Engineer: What is the target?

Analyst: A RelE/ParE family toxin of a type II toxin-antitoxin system, from a Microbacteriaceae bacterium, possibly just one domain of it.

Engineer: The target sequence is: MLDSPEWTLEWSLKADRQIRKLDKSVVQRVLRKLEWLKQNPNPRELLTELKDNWAGCYRLRIQEYRVILEILEGTHTLLVLEVGHRKDIYSDQ

The starting binder is a nanobody: EVQLVESGGGLVQAGGSLRLSCVASGITVENRRLAWYRQPPGNERDWVATIAVSGIGYADSVKGRFTVSRDNAKNTLYLQMNSLEPEDTATYYCWDYISSIWGQGTLVTVSS

Computed backbone of the complex, before any changes:
Amino acid sequence: MLDSPEWTLEWSLKADRQIRKLDKSVVQRVLRKLEWLKQNPNPRELLTELKDNWAGCYRLRIQEYRVILEILEGTHTLLVLEVGHRKDIYSDQ
Amino acid sequence: EVQLVESGGGLVQAGGSLRLSCVASGITVENRRLAWYRQPPGNERDWVATIAVSGIGYADSVKGRFTVSRDNAKNTLYLQMNSLEPEDTATYYCWDYISSIWGQGTLVTVSS
């Protein structure tokens, strides 16, 4: 058993609102993928780094859906900033 | 309640400089992911700059001219704007990524 603590997951108000609007099956897939990510000691290796207004943030892909998150090393936290269909998320990039 | 209040906008000639301020309440700016956006007259809101622990980013159109910073003691986010051009004319907003709160904006007009 690894001694590394898993990451803490926190949500912005926007991301919380976004996930509440998704279909239940999508929510389950997103949460399962996030749970898997939390258990990895170095989650950025599983993610794509973003640019521009998301500089320093990362993208997690779940089929046609995306999660944008920030990795806060000091508090061992994955902060979910947005979650939604790739069409909606990429409109800001 | 989170509030963001921008100030420091005004009329400036091309080539000039201006510093915008965004005073925060209900949050602390230290270690917070915050951004400046701008809305040119008759156009959509465009991203300008972001400051976070994870990094600082600038739109290509402002790189080298604008600098985002914060003063934790004053709980204030700044945007230092140099070498201003008429195309920088816009209402400038600060934005908190966590709460999704916008400020009310401050107007910057750059005359040729």

Where is the site?

Analyst: It spans the target's helical L13, K14 and R17, strand residues E70 to L72, L79 and L81, and loop residues S12 and D52 to C57. Numbering is sequential along each chain, with no antibody scheme. All structures and effects on binding here come from computation rather than measurement. Each substitution is made on the parent, the best design so far.

Engineer: The first round is R33I, in the binder's CDR1. What does the arginine touch?

Analyst: It hydrogen bonds to the backbone of target N53 and A55, rests against C57 and forms a salt bridge with E70. With isoleucine the modelled interface deteriorates, and no reliable pose emerges. A hydrocarbon side chain cannot supply those polar interactions, which probably explains the loss. The parent stays.

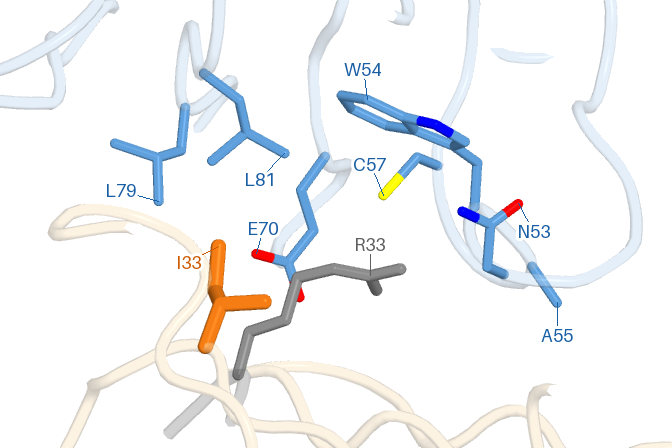
R33I near target N53, A55, C57 and E70, with the old side chain gray, the new one orange and target residues blue. Each close-up shows one of several predicted models, with close polar atoms joined by dashes; the text counts only contacts that most of the models share.

Engineer: What about Y97H, in CDR3?

Analyst: Y97 hydrogen bonds to the target's N53 backbone and lies against its W54. The histidine variant is less likely to bind, by the model, and has no dependable placement. The shorter ring may be unable to reach that backbone while covering the tryptophan.

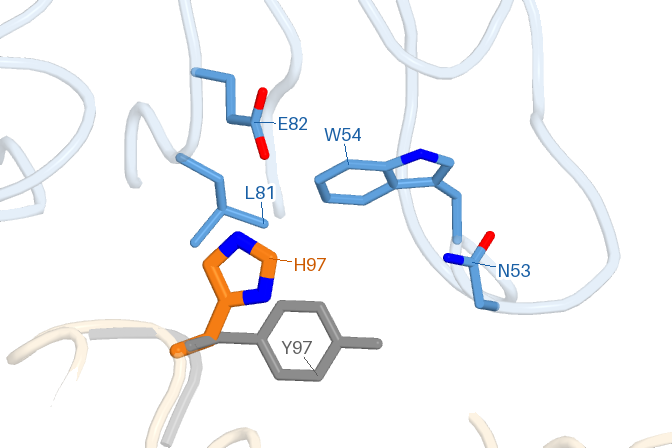
Y97H beside target N53 and W54.

Engineer: And S54I, in the binder's CDR2?

Analyst: The serine contacts target G56 and E70, hydrogen bonding to the backbone of the former and to the glutamate. The predicted effect is negative, and the pose becomes uncertain. Isoleucine adds bulk and removes the hydroxyl, and either could be responsible.

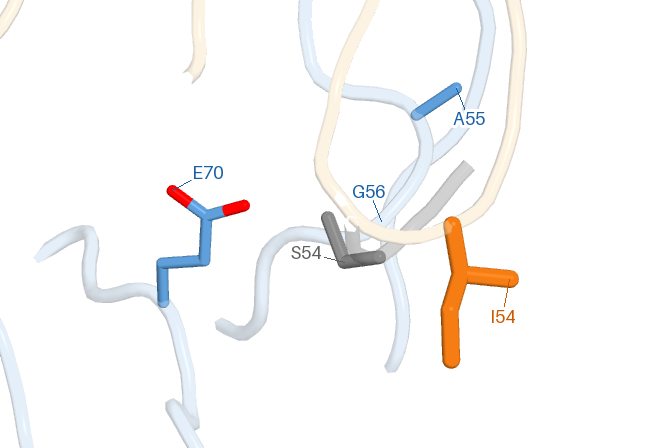
S54I with target A55, G56 and E70.

Engineer: What does S99A do in CDR3?

Analyst: S99 only grazes target L13. The modelled interface improves, so S99A is carried forward. Alanine is just as marginal against L13, but the binder's neighbouring S100 now meets target K14. The loop may settle differently, though the contacts offer little explanation.

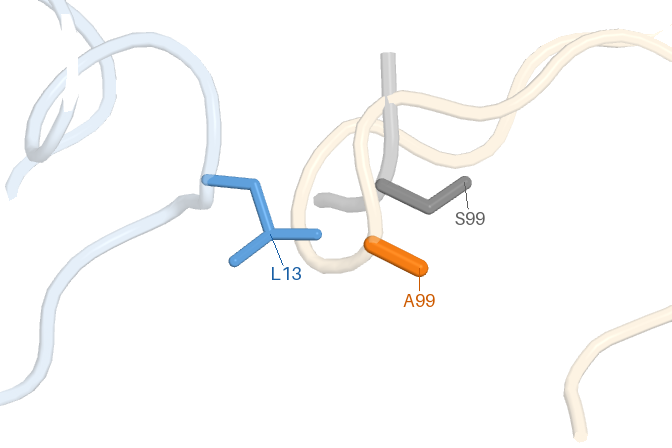
S99A next to target L13.

Engineer: How about S100R, one position along?

Analyst: S100 sits against target K14 and hydrogen bonds to its backbone. This variant is expected to be a much weaker binder, and the model cannot place it with confidence. Arginine would bring positive charge toward the target's K14 and R17, so repulsion is plausible.

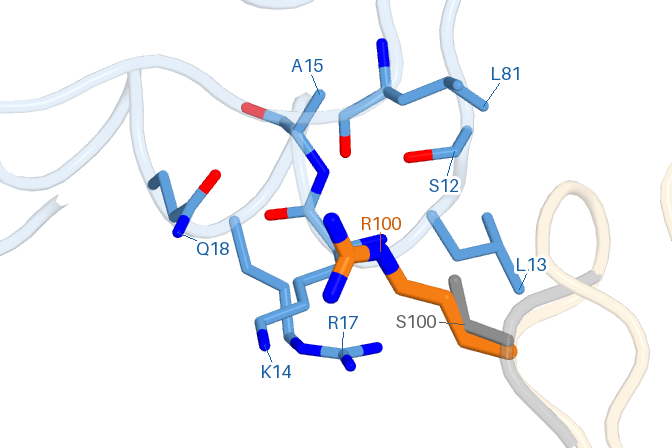
S100R laid onto the parent's pose, near target L13, K14 and R17.

Engineer: What happens with T50Q, in CDR2?

Analyst: T50 makes only glancing contact with target N53. The predicted effect is strongly negative, with no trustworthy pose. So light a contact explains little, but a longer side chain might crowd that target loop.

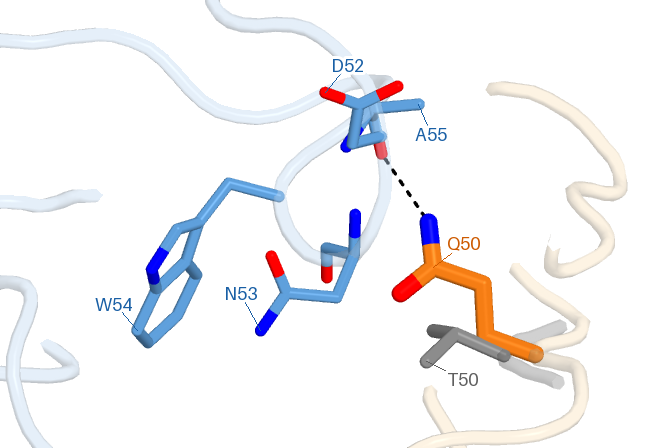
T50Q by target D52, N53, W54 and A55.

Engineer: Next is R33F.

Analyst: In this parent, R33 touches target W54 as well as C57, keeping its bonds to the N53 and A55 backbone and to E70. By the model, the variant is far less likely to bind, and its position is unresolved. A ring could suit a tryptophan neighbour, but apparently cannot replace the polar bonds.

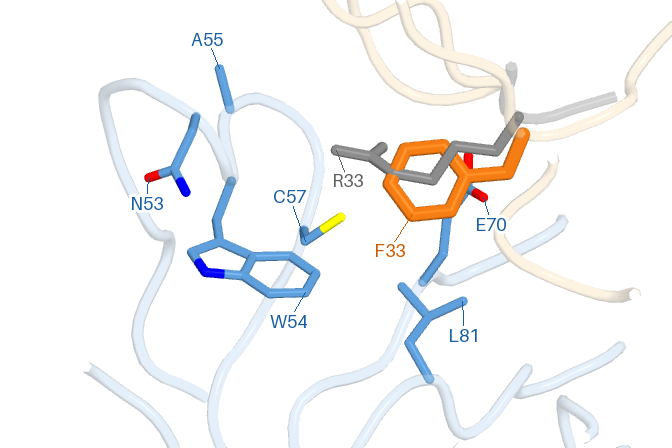
R33F among target N53, W54, A55, C57 and E70.

Engineer: And R33Y?

Analyst: It replaces the same arginine, which links the target's N53 to C57 loop with E70. The modelled interface deteriorates sharply, leaving no credible pose. Tyrosine can donate a hydrogen bond, but a neutral hydroxyl is probably a poor substitute for a broad, charged guanidinium group.

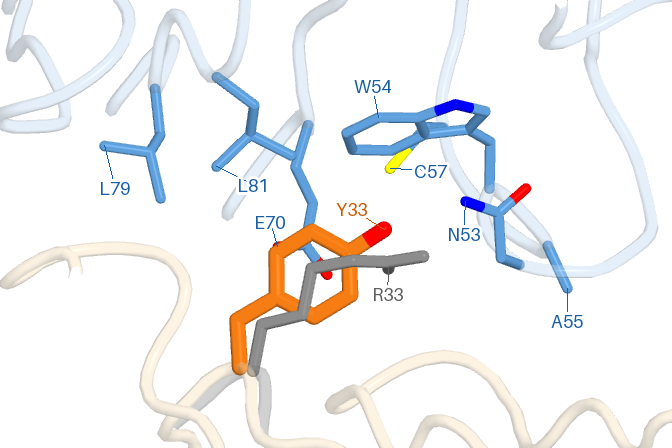
R33Y superposed on the parent's pose, with target N53, A55, C57 and E70.

Engineer: What about S100D?

Analyst: The serine lies against target K14, bonded to its backbone. The aspartate variant is expected to be a much stronger binder and becomes the parent. D100 stays against K14 and forms salt bridges with K14 and R17. The binder's I98 gains contact with target S12 and a backbone-to-backbone hydrogen bond with K14, while leaving L79. The binder also loses R33's contact with target W54 and S54's bond to the G56 backbone. Complementary charge seems to outweigh those losses, which fits the opposite result with arginine.

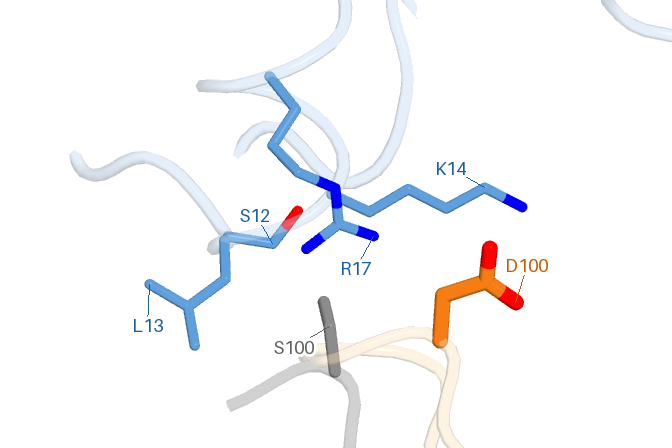
S100D with target S12, L13, K14 and R17.

Engineer: How does R33L fare on this parent?

Analyst: R33 still bonds to the target's N53 and A55 backbone, touches C57 and pairs with E70. The predicted effect is heavily negative, and no convincing complex forms. Leucine can mimic arginine's nonpolar stem, but it presumably leaves those polar partners unsatisfied.

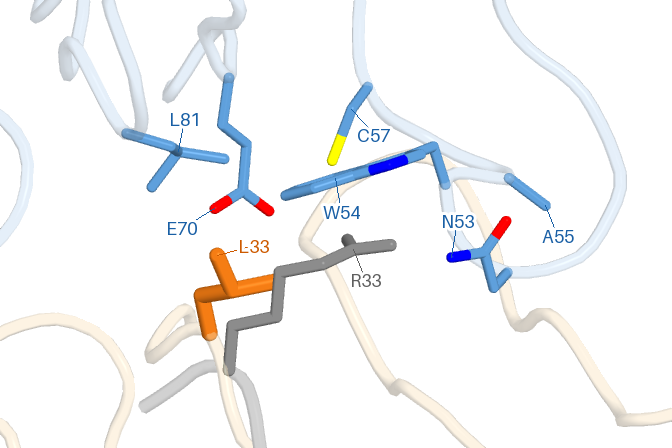
R33L near target N53, A55, C57 and E70.

Engineer: And R33S?

Analyst: The same arginine contacts with the target loop and E70 are at stake. The model makes this variant much less likely to bind and gives it no firm placement. Serine is polar, but uncharged and probably too short to span the gap.

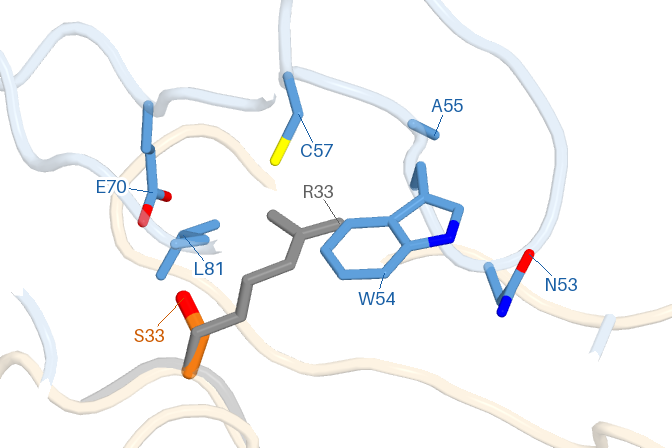
R33S overlaid on the parent's pose, beside target N53, A55, C57 and E70.

Engineer: What does R33F do with D100 present?

Analyst: It again replaces the side chain bridging target E70 and the N53 and A55 backbone. The modelled interface deteriorates greatly, and the pose is unreliable. The salt bridges at D100 apparently cannot compensate.

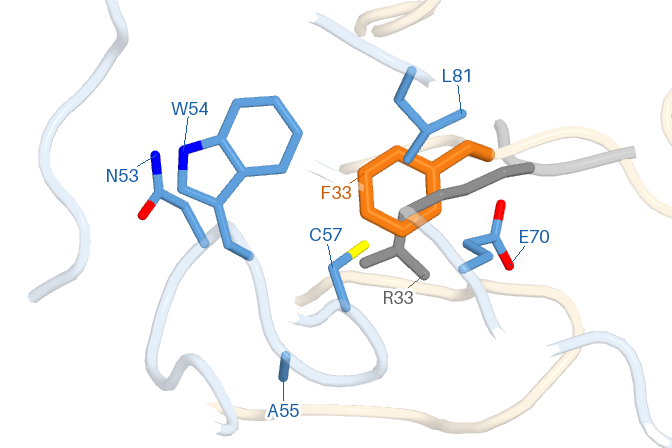
R33F with target N53, W54, A55, C57 and E70.

Engineer: And T50Q on this parent?

Analyst: The threonine still just brushes target N53. A far weaker binder is expected, with no well-defined pose. The result holds on both backgrounds, consistent with limited room here.

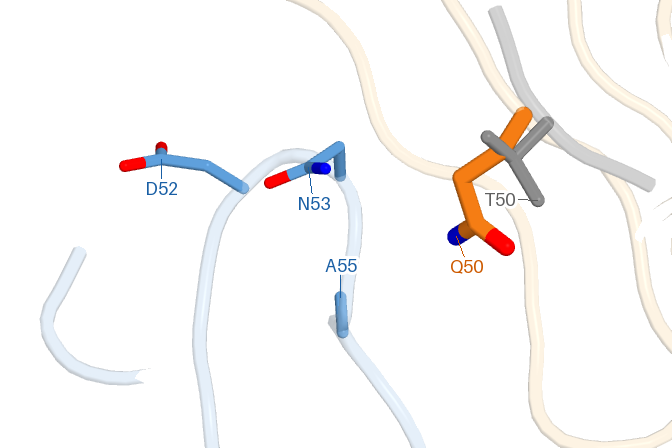
T50Q beside target D52, N53 and A55.

Engineer: What about A52D, in the binder's CDR2?

Analyst: A52 sits at the edge of contact with target E70. The predicted effect is strongly negative, and the model settles on no pose. Aspartate would put a negative charge beside that glutamate, probably repelling it and perhaps competing for the binder's R33.

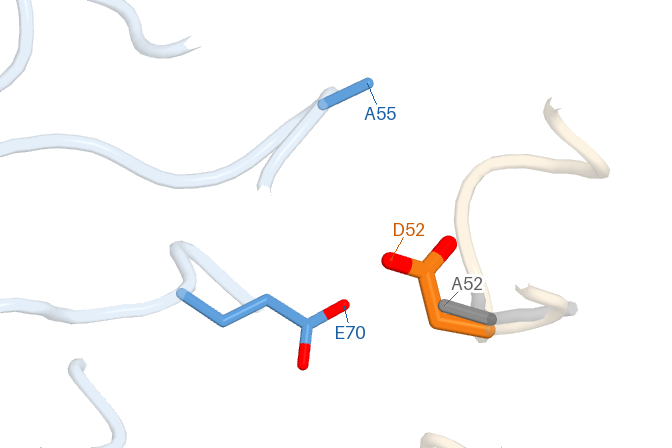
A52D laid onto the parent's pose, near target A55 and E70.

Engineer: Next is S54T.

Analyst: The binder's S54 now touches target G56 and hydrogen bonds to E70. With threonine the design is more likely to bind, by the model, and it becomes the parent. T54 keeps both interactions and also nestles against E70. The added methyl probably improves the fit while the hydroxyl holds its bond.

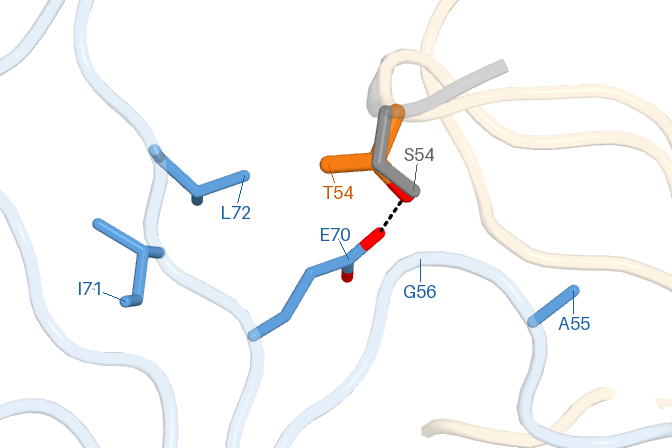
S54T with target G56, E70, I71 and L72.

Engineer: What does D100H do?

Analyst: In this parent, D100 rests against target K14 and forms a salt bridge with R17. The modelled interface deteriorates markedly, and the placement becomes doubtful. Histidine is bulkier and lacks the negative charge, so it probably suits this basic patch poorly.

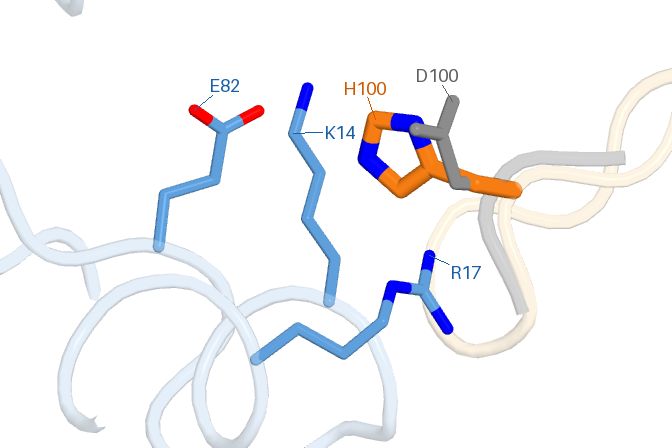
D100H near target K14, R17 and E82.

Engineer: And T54V?

Analyst: The binder's T54 fits against target G56 and E70 and hydrogen bonds to the glutamate. The variant is expected to be a much weaker binder. V54 keeps no consistent contact with the target, although the binder's V53 now touches target L72. Valine has nearly threonine's shape, so the missing hydroxyl is the likely cause, which also fits the isoleucine result.

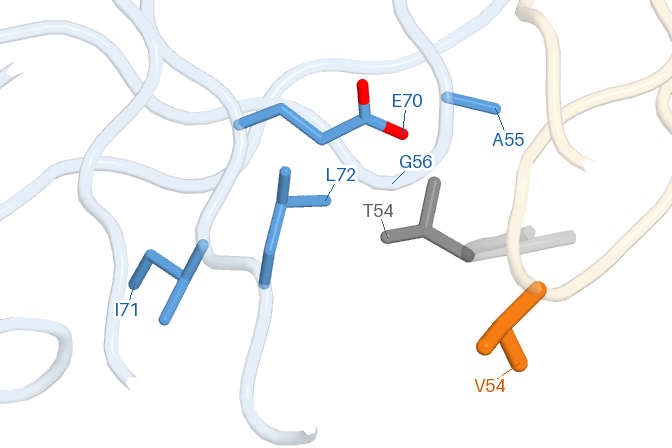
T54V beside target G56, E70 and L72.

Engineer: What about R33G?

Analyst: R33 here touches target W54 and C57, bonds to the N53 and A55 backbone and pairs with E70. By the model, binding becomes far less likely, and no pose is convincing. Glycine removes the whole side chain, presumably leaving a gap and perhaps loosening CDR1.

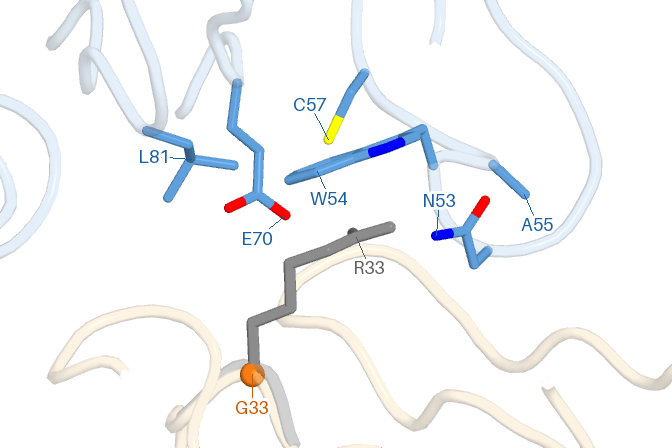
R33G superposed on the parent's pose, among target N53, W54, A55, C57 and E70.

Engineer: And T50I?

Analyst: T50 only skims target N53. The predicted effect is strongly negative, so the parent stays. I50 lightly touches target D52, N53 and A55, while the binder's I98 loses its backbone bond to target K14. As with glutamine, extra bulk may displace the binder, though losing threonine's hydroxyl could also matter.

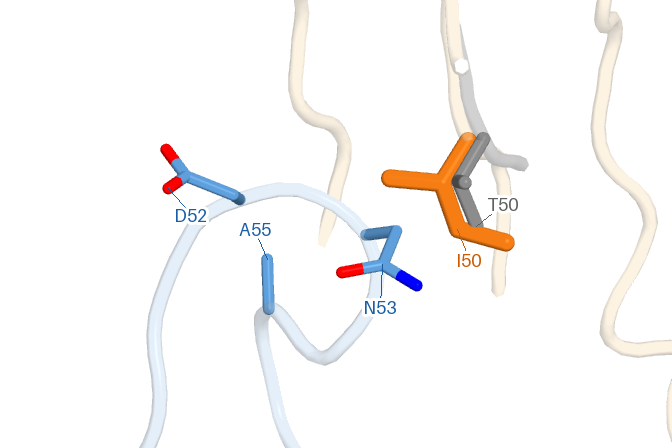
T50I by target D52, N53 and A55.

Engineer: Which design is best overall?

Analyst: The one carrying S54T, S99A and S100D. It is expected to be a much stronger binder than the start, and its predicted interface is confident.

Its sequence is: EVQLVESGGGLVQAGGSLRLSCVASGITVENRRLAWYRQPPGNERDWVATIAVTGIGYADSVKGRFTVSRDNAKNTLYLQMNSLEPEDTATYYCWDYIADIWGQGTLVTVSS

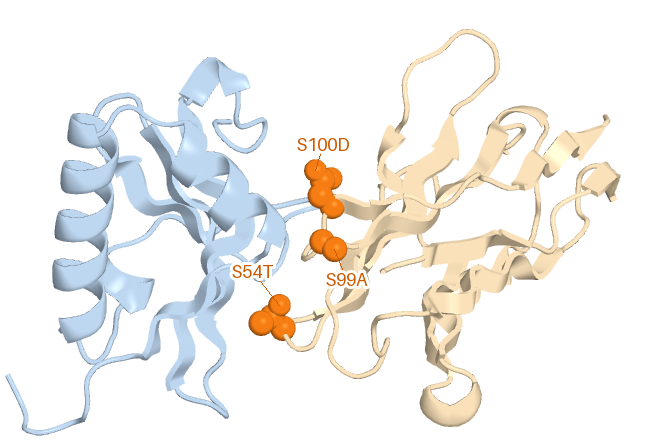
The whole final complex, with the target pale blue, the binder pale orange and side chains that differ from the start as orange spheres.

Engineer: So what does this target want from a binder?

Analyst: The predictions favor arginine at binder position 33, linking the target's N53 and A55 backbone to E70. None of the aliphatic, aromatic or small replacements tried stands in for it. Binder position 54 suits a small hydroxyl-bearing residue facing E70, with threonine ahead of serine. Tyrosine is preferred to histidine at 97, where it meets target N53 and W54. In the framework, Y37 hydrogen bonds to target N53, and W47 lies against D52 and N53, though neither is varied here.

At the target's helix, the predictions favor aspartate at binder position 100, beside K14 and R17, and alanine over serine at 99. The backbone contributes too, with binder I98 bonding to the backbone of target L13 and K14, and A99 bonding to R17. The model disfavors arginine or histidine at 100, aspartate at binder position 52 next to target E70, nonpolar replacements at binder position 54, and larger side chains at 50, where even a light contact seems to leave little room.